An exposed methionine on a helix of the target, a PTS EIIB type-4 domain-containing protein, is the landmark of this site. Hydrophobic neighbours continue along its helix, with polar and charged residues nearby. The binder is a 74-residue minibinder.

Target sequence: MPIILARIDDRLVHGQVVEGWLRVINAGFIVVVNDAVAGDEMQSALYSISIPPGIKIECLTVRDAVKKFTCGYFEKEKVLVLFSNPSDVLELIKGGARLDSVNVGGLHFSEGKQQIGKGLSVDEQDVTALQEIAKAGVELEGRVLPMDERLNVIELIAKHYKKEN

Starting binder: MEEKKIKLTRKQFKELYKRHKKYIKDNADFDDEDYLNAKNKEELEEYERKSKEYKKRKEKFFQERMKEQVEFVD

Predicted structure:
């Protein structure tokens, strides 16, 4: 299985955080799954310059990521895959990519979201996607850094998220 | 592992540099928990020192990577 960490972080390649994870998980390839970034050559270039030497990076649309992860394109790689939102993760899973666990690393507050934990704010779309990911048998764990306490994201939703009628 | 050279015009480099400056600002100010949790002057000064050192390190890294990885095509 090429994906050794799948992480949701709405800042995607968040410097010190990604570098901390790379040091621990021995990934040789970063895959950024985000339609906007995939279409932005300057953002892709910035990421290539900013990550440690010797690590490959590819920025893909969600559709291309589904294709490449299911056709064996990354078969021989150790991949850190980054997403900016839970809906894109769910789309990858529904497309046939296998994930055992997803790290919910950062979902920052914006209007319309409710805070369920430090650095974790969600709206109804996020909650629906996260619940669907969990129903598919995928662990959802909350950590910013590898050494942080591993939080149960579904429990945080149950305790702190109030669905509006 | 060989990294592919990034080919840029000088106009594109100016845009890349603007994004780089924003990137290190955003990453140096990552989660300001250490700043918000600083309980005295000494802890606040230590946070500010670490942030300043991070910015210096990433700028030096960027300049070195530009020399190694970038080819100007104009």
């Amino acid at each position: 299985m090429p994906i050794i960490l799948a992480r949701i972080d709405d800042r995607l390649v968040h410097g010190q955080v990604v570098e901390g994870w790379l040091r621990v998980i021995n990934a040789g390839f970063i895959v950024v799954v985000n339609d906007a970034v995939a279409g932005d050559e300057m953002q892709s270039a910035l990421y290539s310059i900013s990550i440690p030497p010797g690590i490959k990076i590819e920025c893909l649309t969600v559709r291309d990521a589904v294709k490449k992860f299911t056709c064996g394109y990354f078969e021989k790689e150790k991949v850190l895959v980054l997403f900016s939102n839970p809906s894109d993760v769910l789309e990858l899973i529904k497309g046939g990519a296998r994930l055992d666990s997803v790290n919910v690393g950062g979902l920052h507050f914006s209007e319309g979201k409710q805070q369920i934990g430090k650095g974790l704010s969600v709206d109804e779309q996020d909650v629906t996607a996260l619940q669907e990911i969990a129903k598919a048998g995928v662990e959802l764990e909350g950590r910013v850094l590898p050494m942080d306490e591993r939080l149960n994201v579904i429990e945080l939703i149950a305790k702190h998220y109030k669905k509006e009628n | 592992m060989e990294e592919k050279k990034i080919k840029l015009t000088r106009k594109q480099f100016k845009e890349l540099y603007k994004r780089h400056k924003k990137y290190i600002k955003d990453n140096a100010d990552f989660d300001d928990e250490d700043y918000l949790n600083a309980k005295n002057k000494e802890e606040l000064e230590e946070y500010e020192r670490k942030s300043k050192e991070y910015k210096k390190r990433k700028e030096k890294f960027f300049q070195e990577r530009m020399k190694e990885q970038v080819e100007f095509v104009d």

All structures and binding effects described here are computed, and none has been measured.

At the start, the binder's first helix covers that methionine, M42, and extends to target H14 and G15. Its second helix lies against target I49, S50 and P53. Each mutant is built on and compared with the best design so far, called the current lead.

## Mutant 1: E3M/Q12L

Predicted binding is weaker with E3M/Q12L. In the lead, binder loop residue E3 hydrogen-bonds to the backbone of target G54, and Q12 in the first helix rests on target M42. The mutant cannot be placed reliably, so neither substitution can be singled out, and both are dropped.

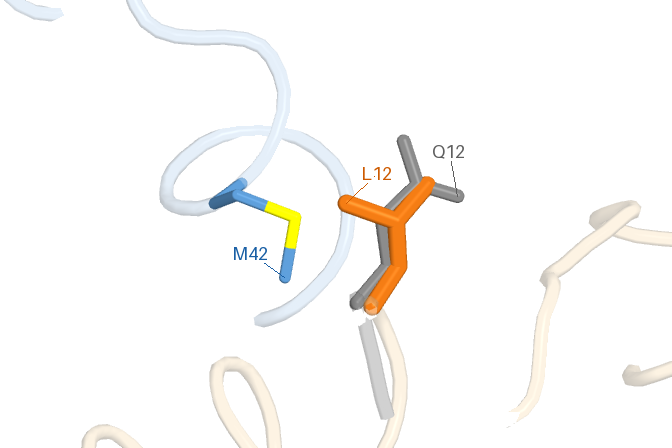
Q12L beside target M42, with the old side chain in gray, the new one in orange and the target in blue. These views use one predicted model apiece and draw its polar contacts as dashes; the text follows the consensus of the predictions, so the two can differ.

## Mutant 2: I6V

I6V is predicted to be neutral. Shortening this binder strand residue trades packing against target I49 for a glancing touch on A45, and binder E15 leaves target M42. These contacts appear to matter little here, and the lead is unchanged.

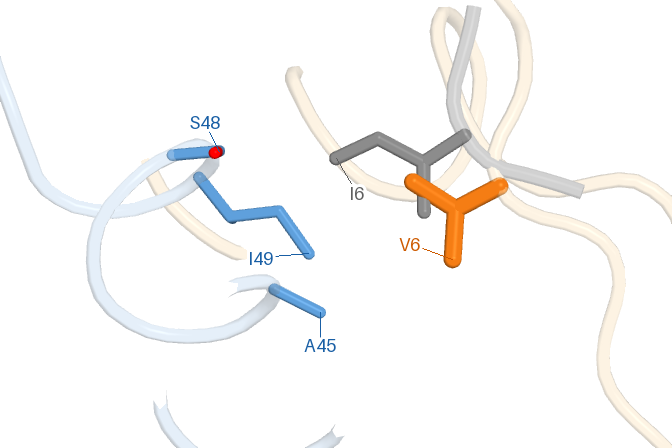
I6V with target A45, S48 and I49.

## Mutant 3: N27D

With N27D, computed binding goes up sharply. Like asparagine, aspartate in the first helix sits against target H14 and hydrogen-bonds to the G15 backbone. Its charge may make it a better acceptor for a backbone NH. Elsewhere, binder Y23 gains a hydrogen bond to the target V13 backbone, while binder R57 approaches the like-charged target R23. This mutant becomes the lead.

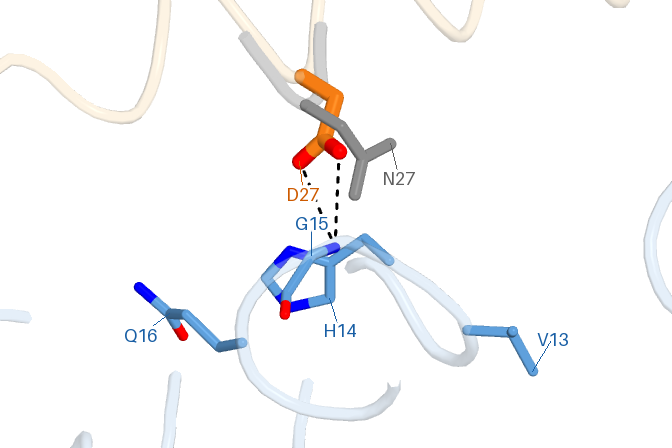
N27D with target V13, H14, G15 and Q16.

## Mutant 4: L16Y

L16Y ranks far lower and is discarded. Binder L16, in the first helix, nestles among target M42, A45, L46 and I49. Tyrosine is probably too bulky or polar for this patch, though there is no dependable model of the mutant complex to confirm it.

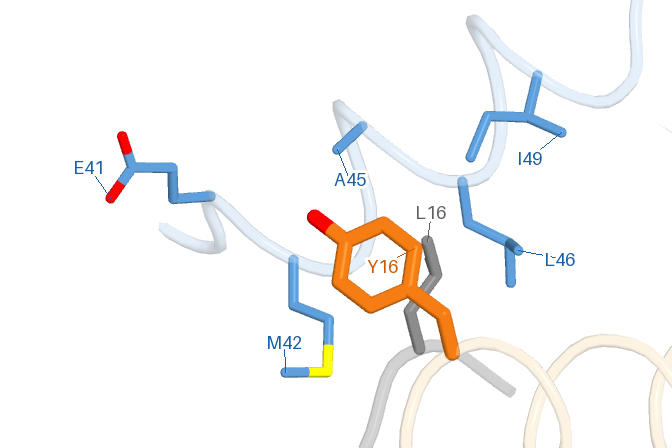
L16Y among target M42, A45, L46 and I49.

## Mutant 5: R19E/D27E

R19E/D27E is predicted to be strongly deleterious, so the lead stands. In the first helix, binder R19 forms a salt bridge with target D40 and a hydrogen bond with Q43. Glutamate there could repel D40, and the longer acid at 27 could overshoot target G15. The mutant's placement is uncertain, and either change could be responsible.

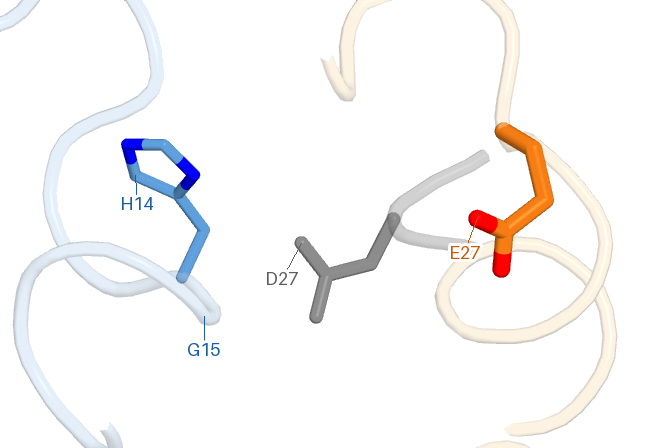
D27E near target H14 and G15, with the variant laid onto the earlier design's pose.

## Mutant 6: L16V

The modelled interaction gets stronger with L16V, which is carried forward. Valine keeps target M42 and L46 but gives up A45 and I49. Binder V70 now meets target I49, while binder Y23 leaves target L46. Together with the tyrosine result, this suggests that a compact hydrophobic residue at 16 lets the helices settle more favorably.

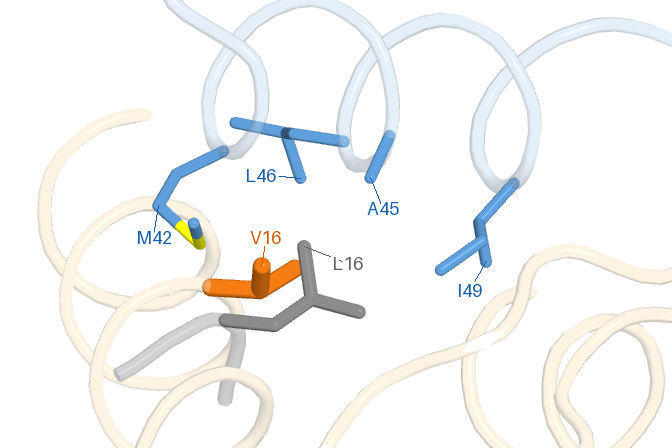
L16V with target M42, A45, L46 and I49.

## Mutant 7: F13M/D31M

F13M/D31M ranks about level with the current lead and is not kept. Neither of these first-helix positions has a lasting target contact beforehand. Binder M13 only grazes target I49, and M31 target G15, so they probably bury little surface.

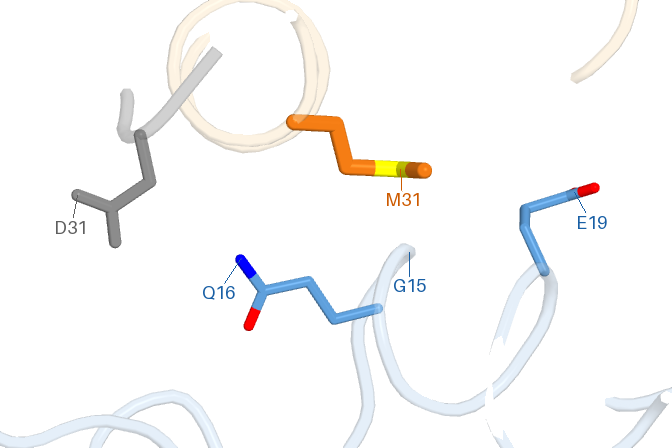
D31M near target G15, Q16 and E19, with the old binder laid onto the new pose.

## Mutant 8: Y23S

Y23S leaves computed binding essentially unchanged. The tyrosine, in the binder's first helix, leans on target H14, whereas serine finds no regular partner. The ring therefore seems dispensable, although the lead retains it.

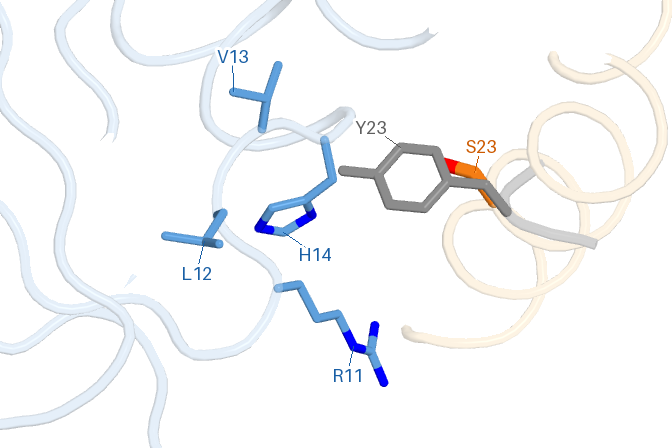
Y23S with target R11, L12, V13 and H14.

## Mutant 9: F13M

On its own, F13M is predicted to be deleterious and is set aside. Neither side chain holds a contact with the target, so local packing offers no explanation. The interface shifts instead: binder residues 28 to 30 engage target Q16 and E19, while binder V16 loses target M42 and L46, and binder E33 loses its salt bridge to target K118. The losses may outweigh the gains.

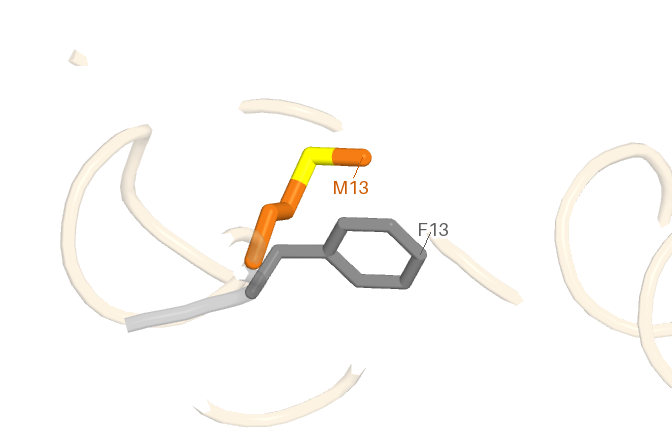
F13M, with no target residue close enough to be drawn.

## Mutant 10: R19F/E33K

Computed binding goes down steeply with R19F/E33K, and neither is kept. Phenylalanine cannot reproduce the polar bonds of binder R19 to target D40 and Q43, and lysine at 33 puts a positive charge where glutamate paired with target K118. Both are plausible causes, but no trustworthy bound arrangement emerges.

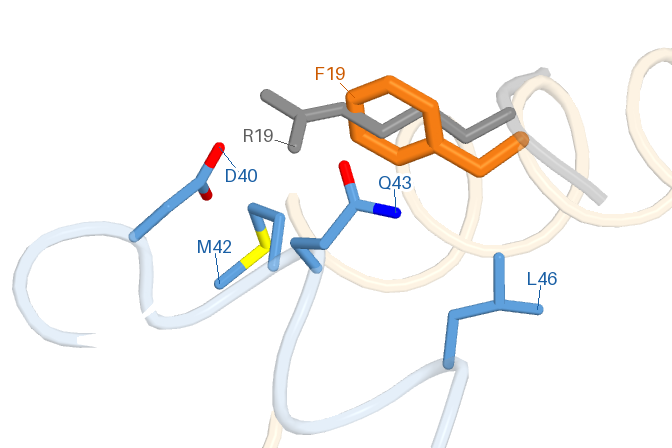
R19F with target D40, M42, Q43 and L46.

## Mutant 11: D34R/Q69L

D34R/Q69L ranks higher and becomes the lead. In the binder's second helix, L69 lies against target I49, where glutamine had no stable contact, and binder M66 joins it. Position 34, in the first helix, has no steady partner before or after. Better hydrophobic cover of I49 is the likely reason, though the charge reversal may contribute.

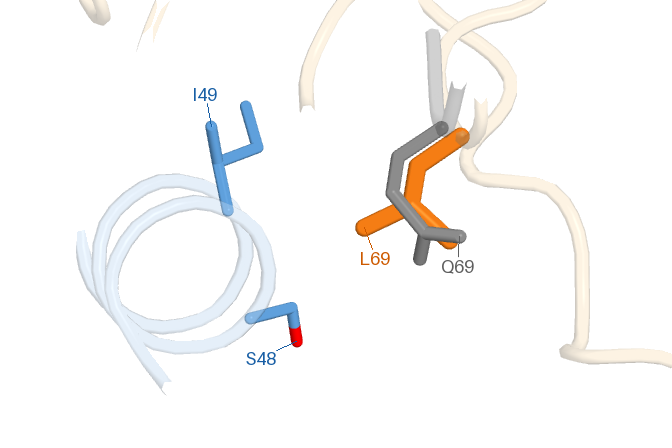
Q69L beside target S48 and I49.

## Mutant 12: I6S/D27N

The modelled interaction gets weaker with I6S/D27N, and the lead stays. Serine only brushes target A45, against which binder I6 now packs, and binder M66 loses target I49. Asparagine at 27 keeps the bond to the target G15 backbone but lacks aspartate's hydrogen bond to H14. This fits the earlier preference for aspartate, although I6S may share the cost.

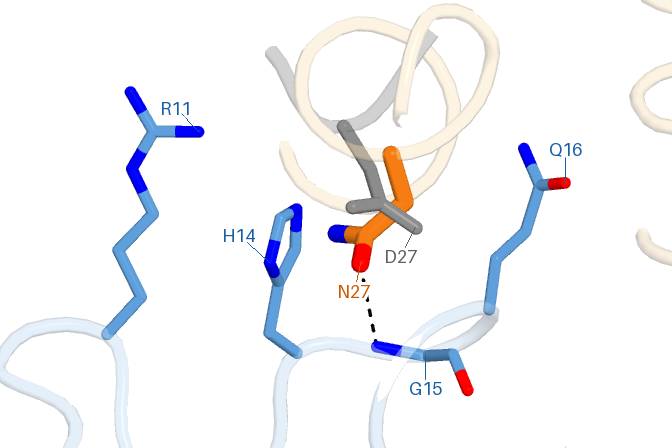
D27N with target R11, H14, G15 and Q16.

## Mutant 13: I6L/Y23H

Predicted binding holds steady with I6L/Y23H, which is not adopted. Leucine reaches beyond target A45 to S48 and I49. Histidine keeps tyrosine's hydrogen bond to the target V13 backbone but loses the one to H14. Binder R65 gains a bond to the target I51 backbone, while binder Y54 and F61 release target E19 and P53, respectively. The changes may simply cancel.

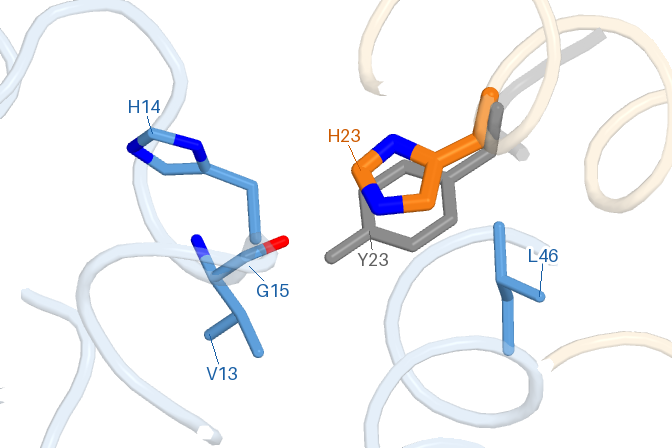
Y23H with target V13, H14, G15 and L46.

## Mutant 14: Y23S/M66A

Y23S/M66A is predicted to be beneficial and gives the new lead. Serine abandons tyrosine's contacts with target V13 and H14 and just skims R11. Binder D27 stops packing against target H14 and forms a salt bridge with R11. Binder A66 still meets target I49, though V70 no longer does. Removing the ring may make room for the salt bridge, but Y23S alone was neutral in an earlier lead, so the gain may depend on M66A or the intervening substitutions.

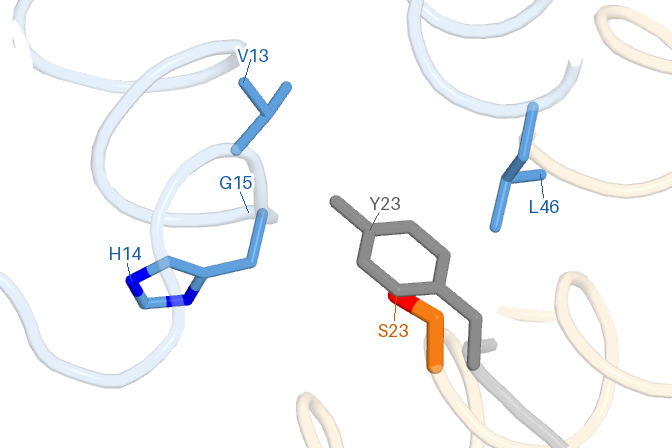
Y23S with target V13, H14, G15 and L46.

## Mutant 15: E3D/S51A

E3D/S51A makes no real difference to the ranking, and the lead is retained. By now binder E3 has only faint contact with target P53 and G54, so the shorter aspartate has little to lose. Position 51, in the binder's second helix, does not engage the target consistently in either form.

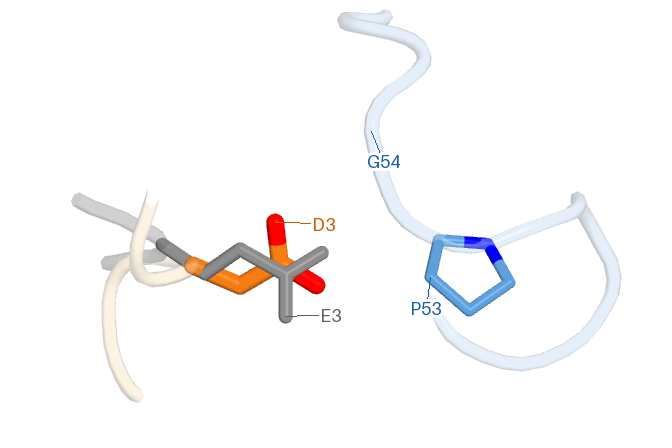
E3D near target P53 and G54.

## Mutant 16: E3D/F13M

The E3D/F13M pair is predicted to be neutral and is left out. Binder D3 again lacks a partner, and M13 lightly touches target I49. Binder E33 regains its salt bridge to target K118 as binder D27 loses its own to target R11, perhaps an even exchange.

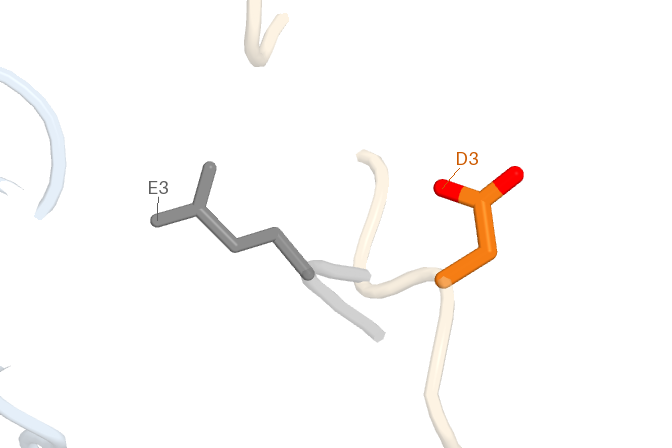
E3D, with the old binder laid onto the new pose and no target residue close enough to be drawn.

## The final design and what the target favors

The best design overall is mutant 14, which carries L16V/Y23S/N27D/D34R/M66A/Q69L. It ranks far higher than the start, and its interface is predicted with confidence.

Final binder: MEEKKIKLTRKQFKEVYKRHKKSIKDDADFDDERYLNAKNKEELEEYERKSKEYKKRKEKFFQERAKELVEFVD

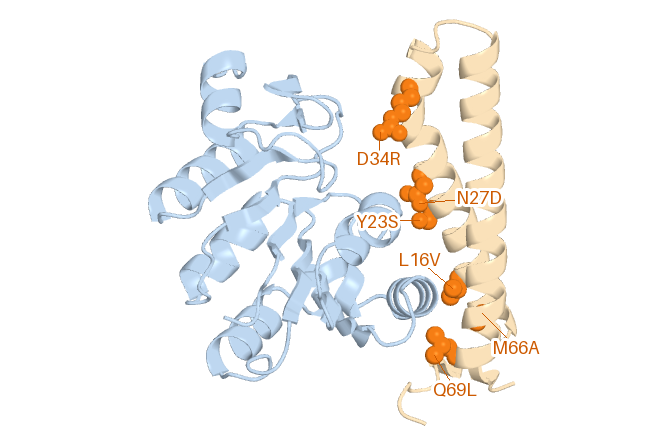
The final complex, with the target in pale blue, the binder in pale orange and side chains that differ from the start as orange spheres.

The predictions favor well-fitted hydrophobic cover along the target helix bearing M42, A45, L46 and I49. At binder position 16, valine does better than leucine. Binder F62, A66 and L69 gather around target I49, F61 covers target S50, I51 and P53, and strand residues I6 and L8 meet target A45. The substitutions at 66 and 69 were each tested only in a pair.

Around this patch, the predictions favor complementary charges. Aspartate at binder position 27 is the best-supported choice, engaging target R11, H14 and the G15 backbone. Binder R19 pairs with target D40, and binder R57 and K58 with target E19. Position 23 tolerates a small polar residue.

The clearest thing to avoid is a residue as bulky as tyrosine at binder position 16, and methionine at 13 brings no predicted gain. Replacing binder R19 or D27 in the lead also looks risky, since every mutant that does so ranks lower, though each carries a second substitution.